# Nanobody design against a cysteine-rich CPCC domain protein

The site on this target, a cysteine-rich CPCC domain-containing protein from Paenibacillaceae, posed a mixed chemical problem. Aliphatic and aromatic side chains lay beside acidic ones, so a binder had to cover greasy surface without leaving carboxylates short of polar partners. All structures and binding outcomes described here were computed, and none was measured.

Target sequence, possibly one domain of the protein: MGYICPVCGYDELEKQPYDEKGNESFEICVCCSFEFGVDDMLYTFETYRMEWLSNGAKWLFDTRRSGNWNADEQLKNIDRIKPMYIPYHRPPKP

Starting nanobody (VHH): EVQLVESGGGQVETGGSLRLSCQASGSISIFRVLAWFRQRPGKEREFVATIDTRDGSTTYGSSVKGRFTISRDNAKSTVYLQMNSLKPEDTAVYYCYAKFLPLRSWGQGTQVTVSS

Predicted starting complex, target first:
């Protein structure tokens, strides 16, 4: 069972991005490369997503990408995220 | 692919100042965001400062706001952290961070020690 990246919709994260107390996992999404506890201090999820998409939706570890992968289909997974994935603290403004 | 190298760390008295530099192996204008983090002994890495390279806007961690200033020099491919009014609790390894999506780079860190 995997967790969903709130940035790009990758659905096999090994750890929940934030626990119920809001502690960051420091996991790095193998797809969009967002690090929970680092990049969330620098970006909102939306601003990172927009930048990632504008750069061609490239994978951090491209060998993990399936041959039929589609960013728009993956992004739909974000709608399935339960509220407890959202951090207790707000990211700093850019 | 892009390497970051910090310098300028060292020992300084409480109330003193230091300026850290972070040299990139390529142009820093390709990054959207440049940042400094630090790791105090026995603590998790924490946010210090960030600068948006497109509009120059800056954001600071609450413990350093008003004392630290992030800046950059695009011609030298360098990011700076000016640290004033230093306190013993500012003692940490300071790390430069840059992101060129999907790639990310951390520097190796530079030690800052603030003595009483």
């Amino acid at each position: 069972m995997g967790y969903i990246c709130p940035v790009c919709g990758y659905d096999e994260l090994e750890k929940q991005p934030y626990d119920e107390k809001g502690n960051e996992s420091f996991e790095i999404c193998v797809c969009c490369s967002f690090e929970f506890g680092v990049d969330d201090m620098l970006y909102t999820f939306e601003t990172y997503r927009m930048e990632w998409l504008s750069n061609g939706a490239k994978w951090l570890f491209d060998t993990r990408r399936s041959g039929n992968w589609n960013a728009d289909e993956q992004l739909k997974n974000i709608d399935r995220i339960k509220p407890m994935y959202i951090p207790y603290h707000r990211p700093p403004k850019p | 692919e892009v390497q970051l190298v910090e310098s300028g760390g060292g020992q300084v008295e409480t109330g003193g100042s230091l300026r850290l530099s972070c040299q990139a192996s390529g142009s820093i204008s390709i990054f959207r965001v440049l940042a400094w983090f630090r790791q105090r002994p026995g603590k998790e890495r924490e946010f210090v400062a960030t600068i948006d390279t497109r509009d120059g806007s800056t954001t600071y961690g609450s413990s350093v706001k008003g004392r630290f200033t992030i800046s950059r020099d695009n011609a030298k491919s360098t990011v700076y952290l000016q640290m004033n009014s230093l306190k013993p609790e500012d003692t940490a390894v300071y790390y430069c961070y840059a992101k060129f999506l999907p790639l990310r780079s951390w520097g190796q860190g530079t030690q800052v020690t603030v003595s009483s």

Numbering runs sequentially along each chain and follows no antibody scheme. At the start, the nanobody's CDR1 and framework covered target V38, L42 and Y43, while its CDR3 reached target S33, D39 and Y48. Each round altered the best design so far, called the parent sequence, and was ranked against it on predicted binding.

Round 1. V33F enlarged a CDR1 valine that packed against target L42 and Y43. The variant ranked better and became the parent sequence. Phenylalanine touched the same residues, and its broad ring probably covered this hydrophobic patch more fully. The gain came even though binder K99 lost a hydrogen bond to target S33.

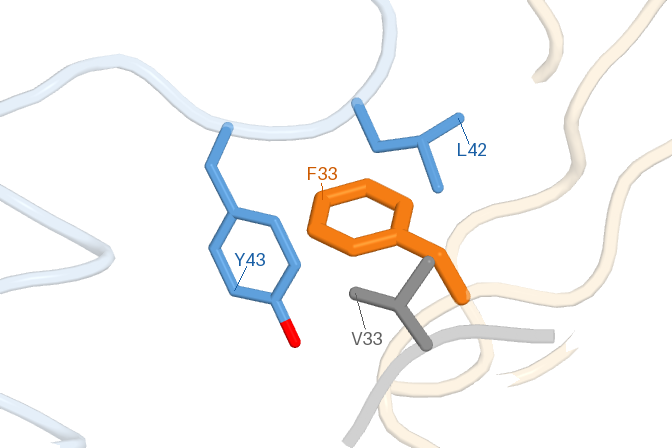
V33F beside target L42 and Y43, with the old side chain in gray, the new one in orange and target residues in blue. Each close-up shows one of several predicted models, with close polar atoms joined by dashes; only those that persist from model to model count as bonds in the text.

Round 2. F33L replaced the ring lying against target L42 and Y43 with a branched aliphatic side chain. This ranked far worse, and F33 stayed. Leucine still reached both residues, and binder K99 regained its bond to target S33, so the contacts alone did not explain the drop. The patch may have preferred a flat aromatic face to general hydrophobicity.

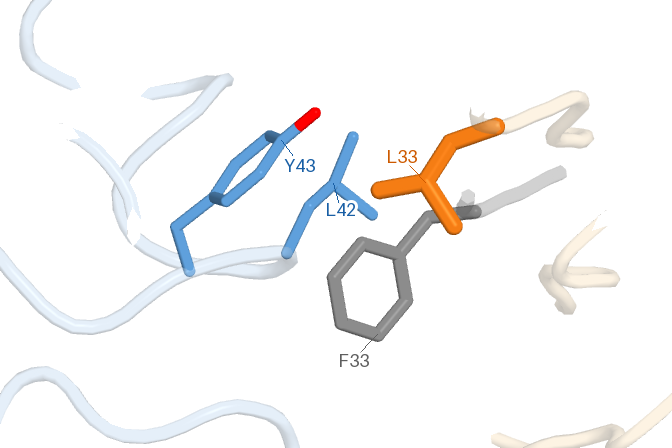
F33L with target L42 and Y43.

Round 3. R32Q removed the charge from a CDR1 arginine that formed a salt bridge with target E51. It ranked worse and was discarded. Glutamine made a hydrogen bond to target Y43 instead, and binder A35 lost contact with target L42. The shorter, neutral amide was apparently a poor substitute for arginine's pairing with the glutamate.

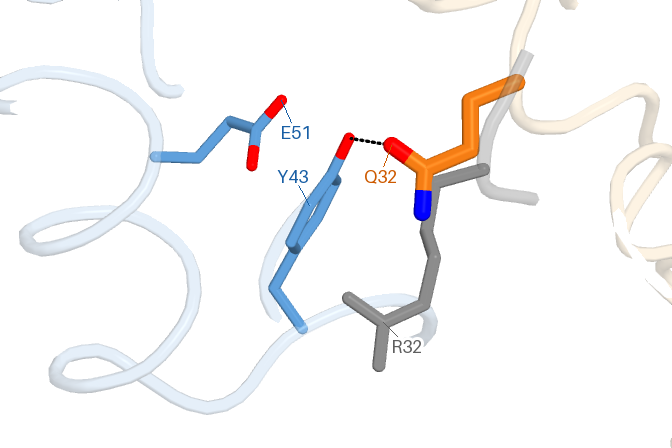
R32Q with target Y43 and E51.

Round 4. K99R changed a CDR3 lysine that formed a salt bridge with target D39, packed against D39 and Y48, and hydrogen-bonded to Y48 and the S33 backbone. The design ranked better, so R99 joined F33 in the parent sequence. Arginine kept the salt bridge and hydrogen bonds and added a bond to the target S33 side chain. Binder R104 also gained bonds to target D39 and the S33 backbone, while binder P102 lost its bond to S33. The guanidinium group, which donates hydrogen bonds in several directions, probably suited this cluster of acceptors.

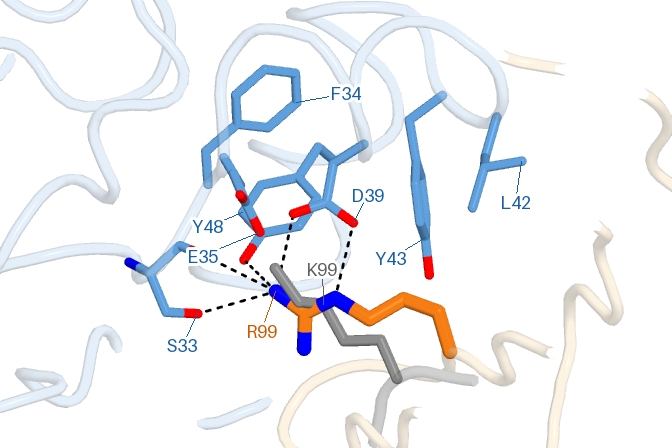
K99R among target S33, F34, E35, D39, L42, Y43 and Y48.

Round 5. T53S removed a methyl group from a CDR2 residue with no steady target contact. The ranking was essentially unchanged, and the parent sequence kept threonine. Serine also stayed clear of the target, consistent with a position outside the interface.

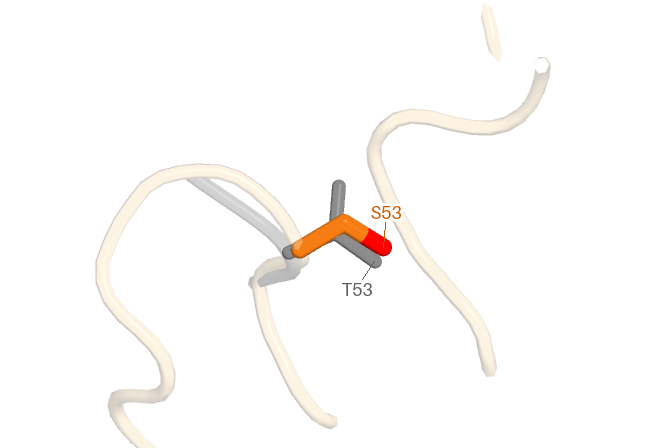
T53S, with no target residue close enough to draw.

Round 6. T58S made the same change farther along CDR2, at another threonine lacking a lasting contact. It ranked about level with the parent sequence and was not kept. Serine found no partner either, so the methyl group seemed to matter little.

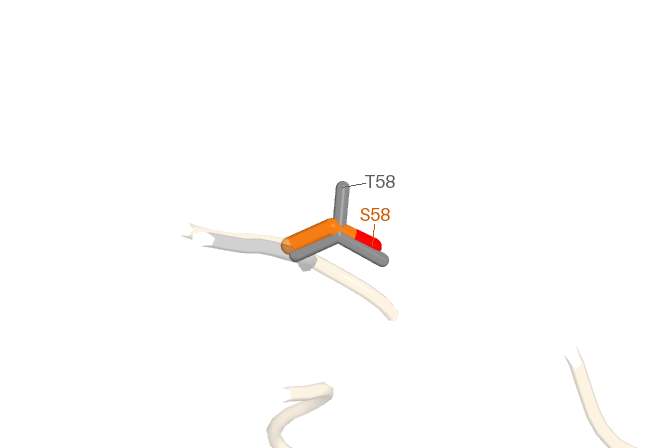
T58S, with no target residue near enough to show.

Round 7. F33P put proline in place of the CDR1 phenylalanine resting on target L42 and Y43. The result ranked worse, leaving F33 in place. Proline touched both residues, but framework E44 lost its packing on target F26. Losing the aromatic face was again a plausible cause. Size alone did not set the order, since proline cost less than the larger leucine had.

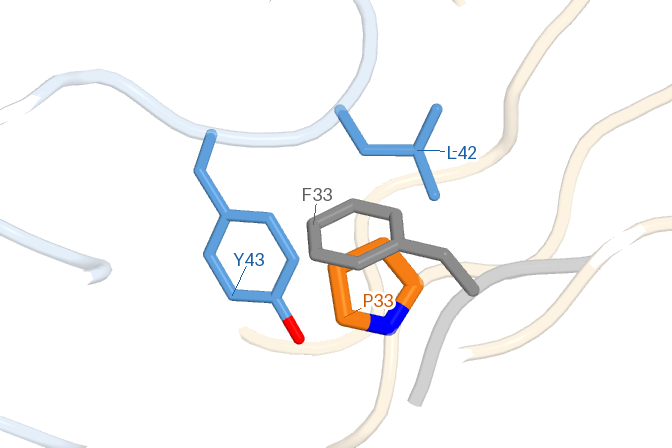
F33P with target L42 and Y43.

Round 8. Y97W+F100M+R104Y altered CDR3 at three positions. Y97 had packed on target V38 and L42 and hydrogen-bonded to D39, F100 had lain against target E51, and R104 had bonded to target D39 and the S33 backbone. The combination ranked far worse and was dropped. No reliable binding pose emerged, so new contacts could not be assigned. Extra bulk at 97 or lost charge at 104 might have contributed, but no substitution could be singled out.

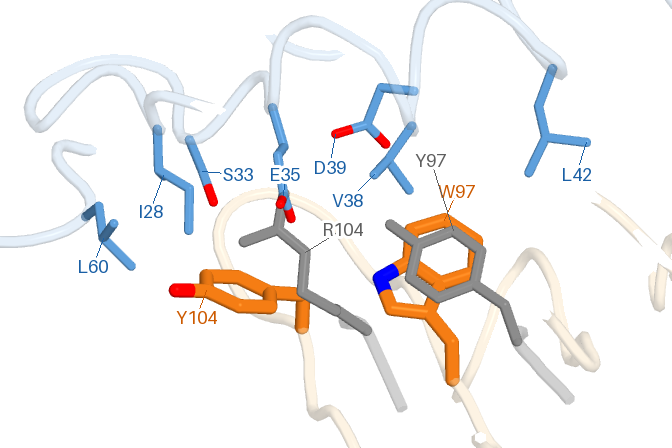
R104Y and Y97W near target I28, S33, E35, V38, D39, L42 and L60.

Round 9. Y97F took the hydroxyl off the CDR3 tyrosine that packed on target V38 and L42 and hydrogen-bonded to D39. The two designs ranked about the same, and Y97 was retained. Phenylalanine preserved the packing without the hydrogen bond, while binder R104 gained a salt bridge with target E35. The hydroxyl appeared dispensable, perhaps because binder arginines already paired with target D39.

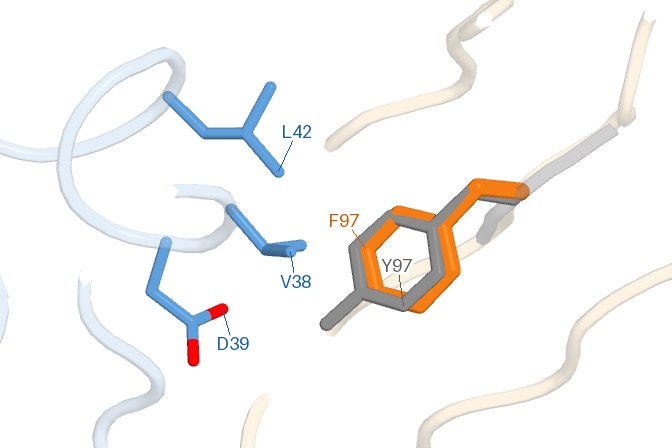
Y97F with target V38, D39 and L42.

Round 10. R32K+F33V+R99K shortened the arginine paired with target E51, the ring on target L42 and Y43, and the arginine bonded to target S33, D39 and Y48. This set ranked far worse and was rejected. V33 and K99 kept their predecessors' partners, but K32 packed on target Y43 and E51 without a salt bridge. Binder R104 lost its bonds to target S33 and D39. Undoing both earlier gains probably contributed, though the shares could not be separated.

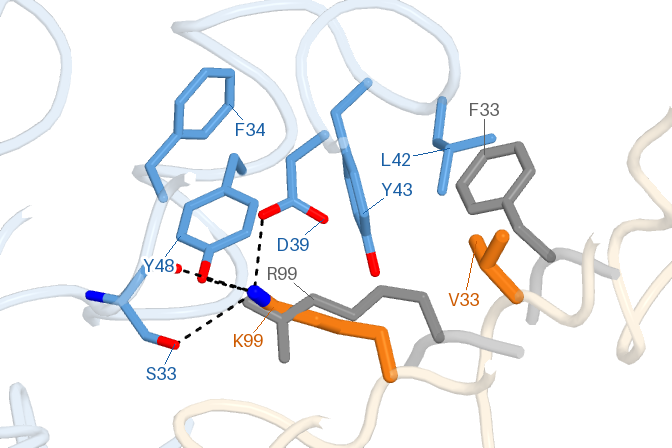
R99K and F33V with target S33, F34, D39, L42, Y43 and Y48.

Round 11. S29D+T53S+D55G changed one CDR1 residue and two in CDR2, none in steady contact with the target. The variant ranked better, and all three substitutions entered the parent sequence. The new residues made no steady contacts either, although framework K65 gained a hydrogen bond to the target P94 backbone. An indirect effect on loop shape or charge placement was possible. T53S alone had been neutral, which pointed to the other substitutions or the combination, without identifying a cause.

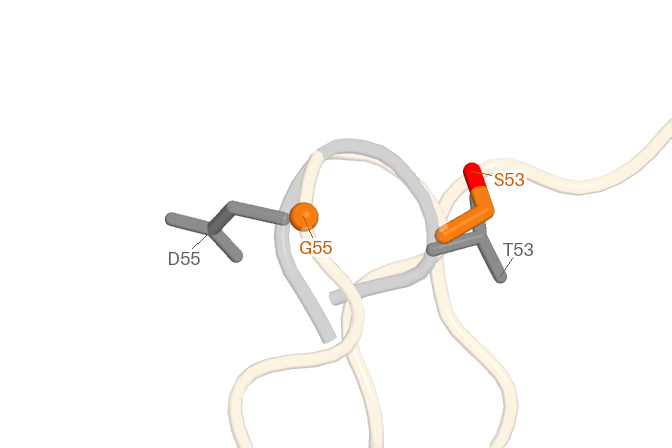
D55G and T53S, with no target residue close enough to draw.

Round 12. F33T+S53T+R99K replaced the ring on target L42 and Y43, the non-contacting CDR2 serine, and the arginine bonded to target S33, D39 and Y48. It ranked far worse than the parent sequence, which was kept. T33 retained the packing and added a hydrogen bond to target Y43, K99 kept the arginine's partners, and T53 remained out of contact. Binder K65, L101 and R104 lost hydrogen bonds to target P94, N55 and S33, respectively. Positions 33 and 99 were the likelier causes, given their earlier sensitivity.

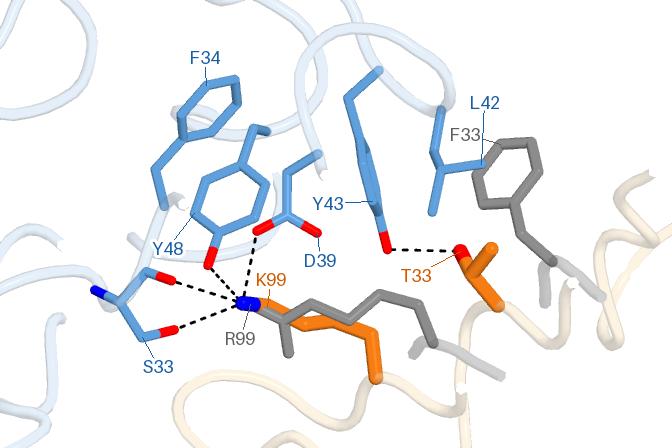
R99K and F33T with target S33, F34, D39, L42, Y43 and Y48.

Round 13. R99K alone exchanged the CDR3 arginine bonded to target S33, D39 and Y48. The lysine variant ranked far worse, so R99 stayed. Lysine made the same kinds of contact with the same residues. However, binder R104 lost its bonds to target D39 and the S33 backbone and paired with E35, and binder K65 released target P94. This suggested that R99 helped organize the surrounding polar network in a way that positive charge alone could not.

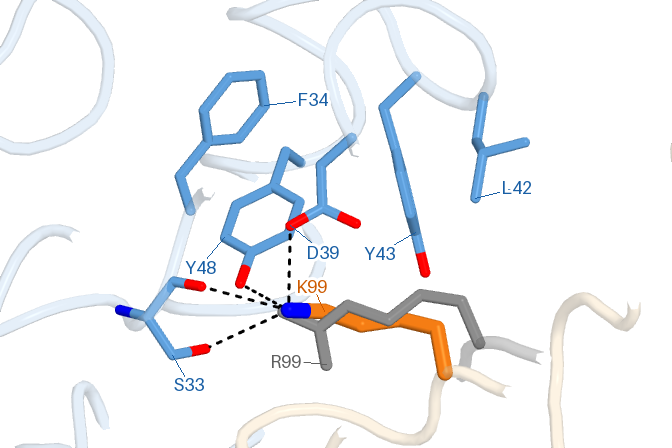
R99K with target S33, F34, D39, L42, Y43 and Y48.

Round 14. L101N placed an amide at a CDR3 leucine that packed on target Y48, E51 and W52 and bonded through its backbone to N55. The ranking hardly moved, and leucine was retained. Asparagine kept those contacts and added hydrogen bonds to target C32, Y48, E51 and N55. These may only have repaid the cost of burying a polar group. Binder K65 lost its bond to target P94, suggesting that this bond was not essential.

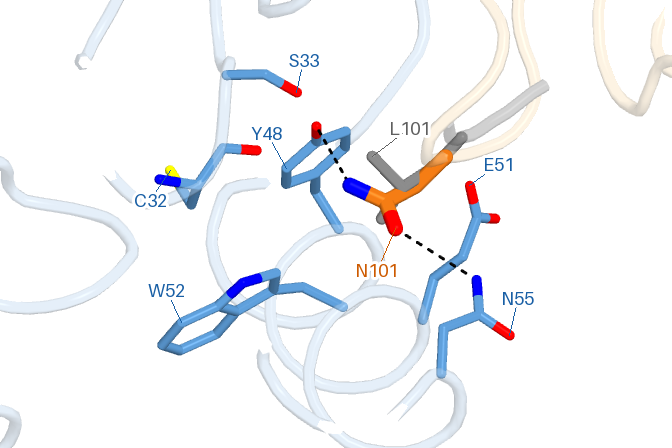
L101N among target C32, S33, Y48, E51, W52 and N55.

Round 15. R54H+R99K+F100W changed a CDR2 arginine that only grazed target E51, the CDR3 arginine bonded to target S33, D39 and Y48, and the phenylalanine packed on target E51. Together they ranked far worse and were not carried forward. Neither H54 nor W100 held a steady contact, while K99 kept the arginine's partners. Because R99K alone had caused a large drop, the effects of the other two remained unknown.

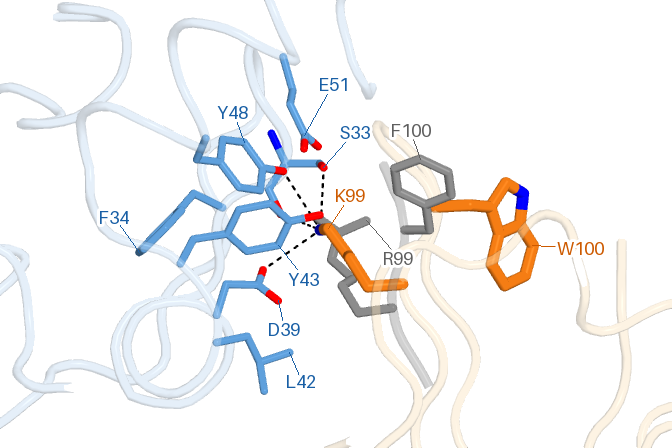
R99K and F100W with target S33, F34, D39, L42, Y43, Y48 and E51.

Round 16. R32K kept a positive charge at the CDR1 position that formed a salt bridge with target E51. This variant ranked worse, and arginine remained. Lysine preserved the bridge and also packed on target Y43, while binder K65 lost its bond to target P94. Since glutamine had also fallen short, arginine's reach and planar hydrogen-bonding group probably mattered beyond its charge.

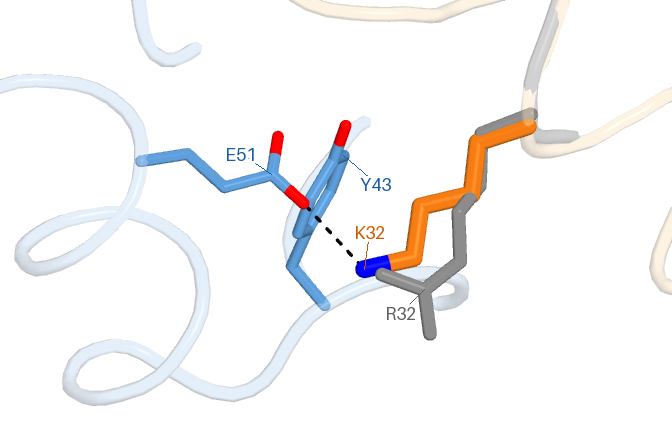
R32K with target Y43 and E51.

The best design came from round 11 and carried S29D+V33F+T53S+D55G+K99R. It ranked far better than the start in predicted binding, and its interface was modelled with confidence.

Final nanobody: EVQLVESGGGQVETGGSLRLSCQASGSIDIFRFLAWFRQRPGKEREFVATIDSRGGSTTYGSSVKGRFTISRDNAKSTVYLQMNSLKPEDTAVYYCYARFLPLRSWGQGTQVTVSS

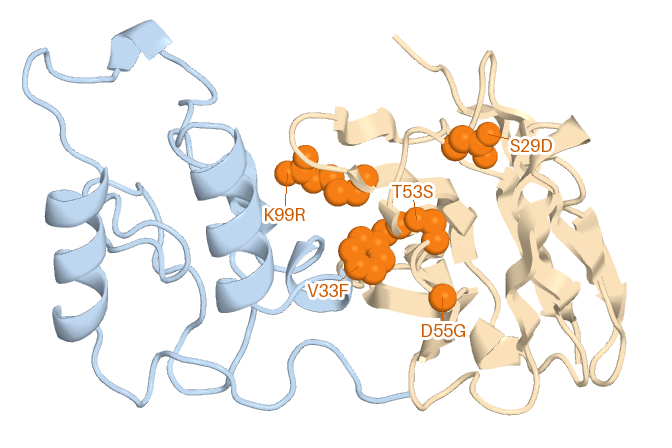
The whole final complex, with the target in pale blue, the binder in pale orange and side chains that differ from the start as orange spheres.

For this target, the predictions favored phenylalanine at binder position 33 against target L42 and Y43, arginine at 99 among target S33, D39 and Y48, and arginine at 32 opposite target E51. Binder R104 shared the polar network around target D39, though it was never changed alone. Binder position 97 accepted tyrosine or phenylalanine over target V38 and L42, and position 101 accepted leucine or asparagine. Framework F37, F47 and W106 covered target V38 and M41 but went untested. Outside the contact surface, D29, S53 and G55 were favored as a set.

The predictions argued against smaller, non-aromatic residues at binder position 33, lysine at 99, lysine or glutamine at 32, and the combination Y97W+F100M+R104Y. Keeping a charge or adding hydrogen bonds did not guarantee a better ranking, and at the sensitive positions the shape of the side chain appeared to matter as well.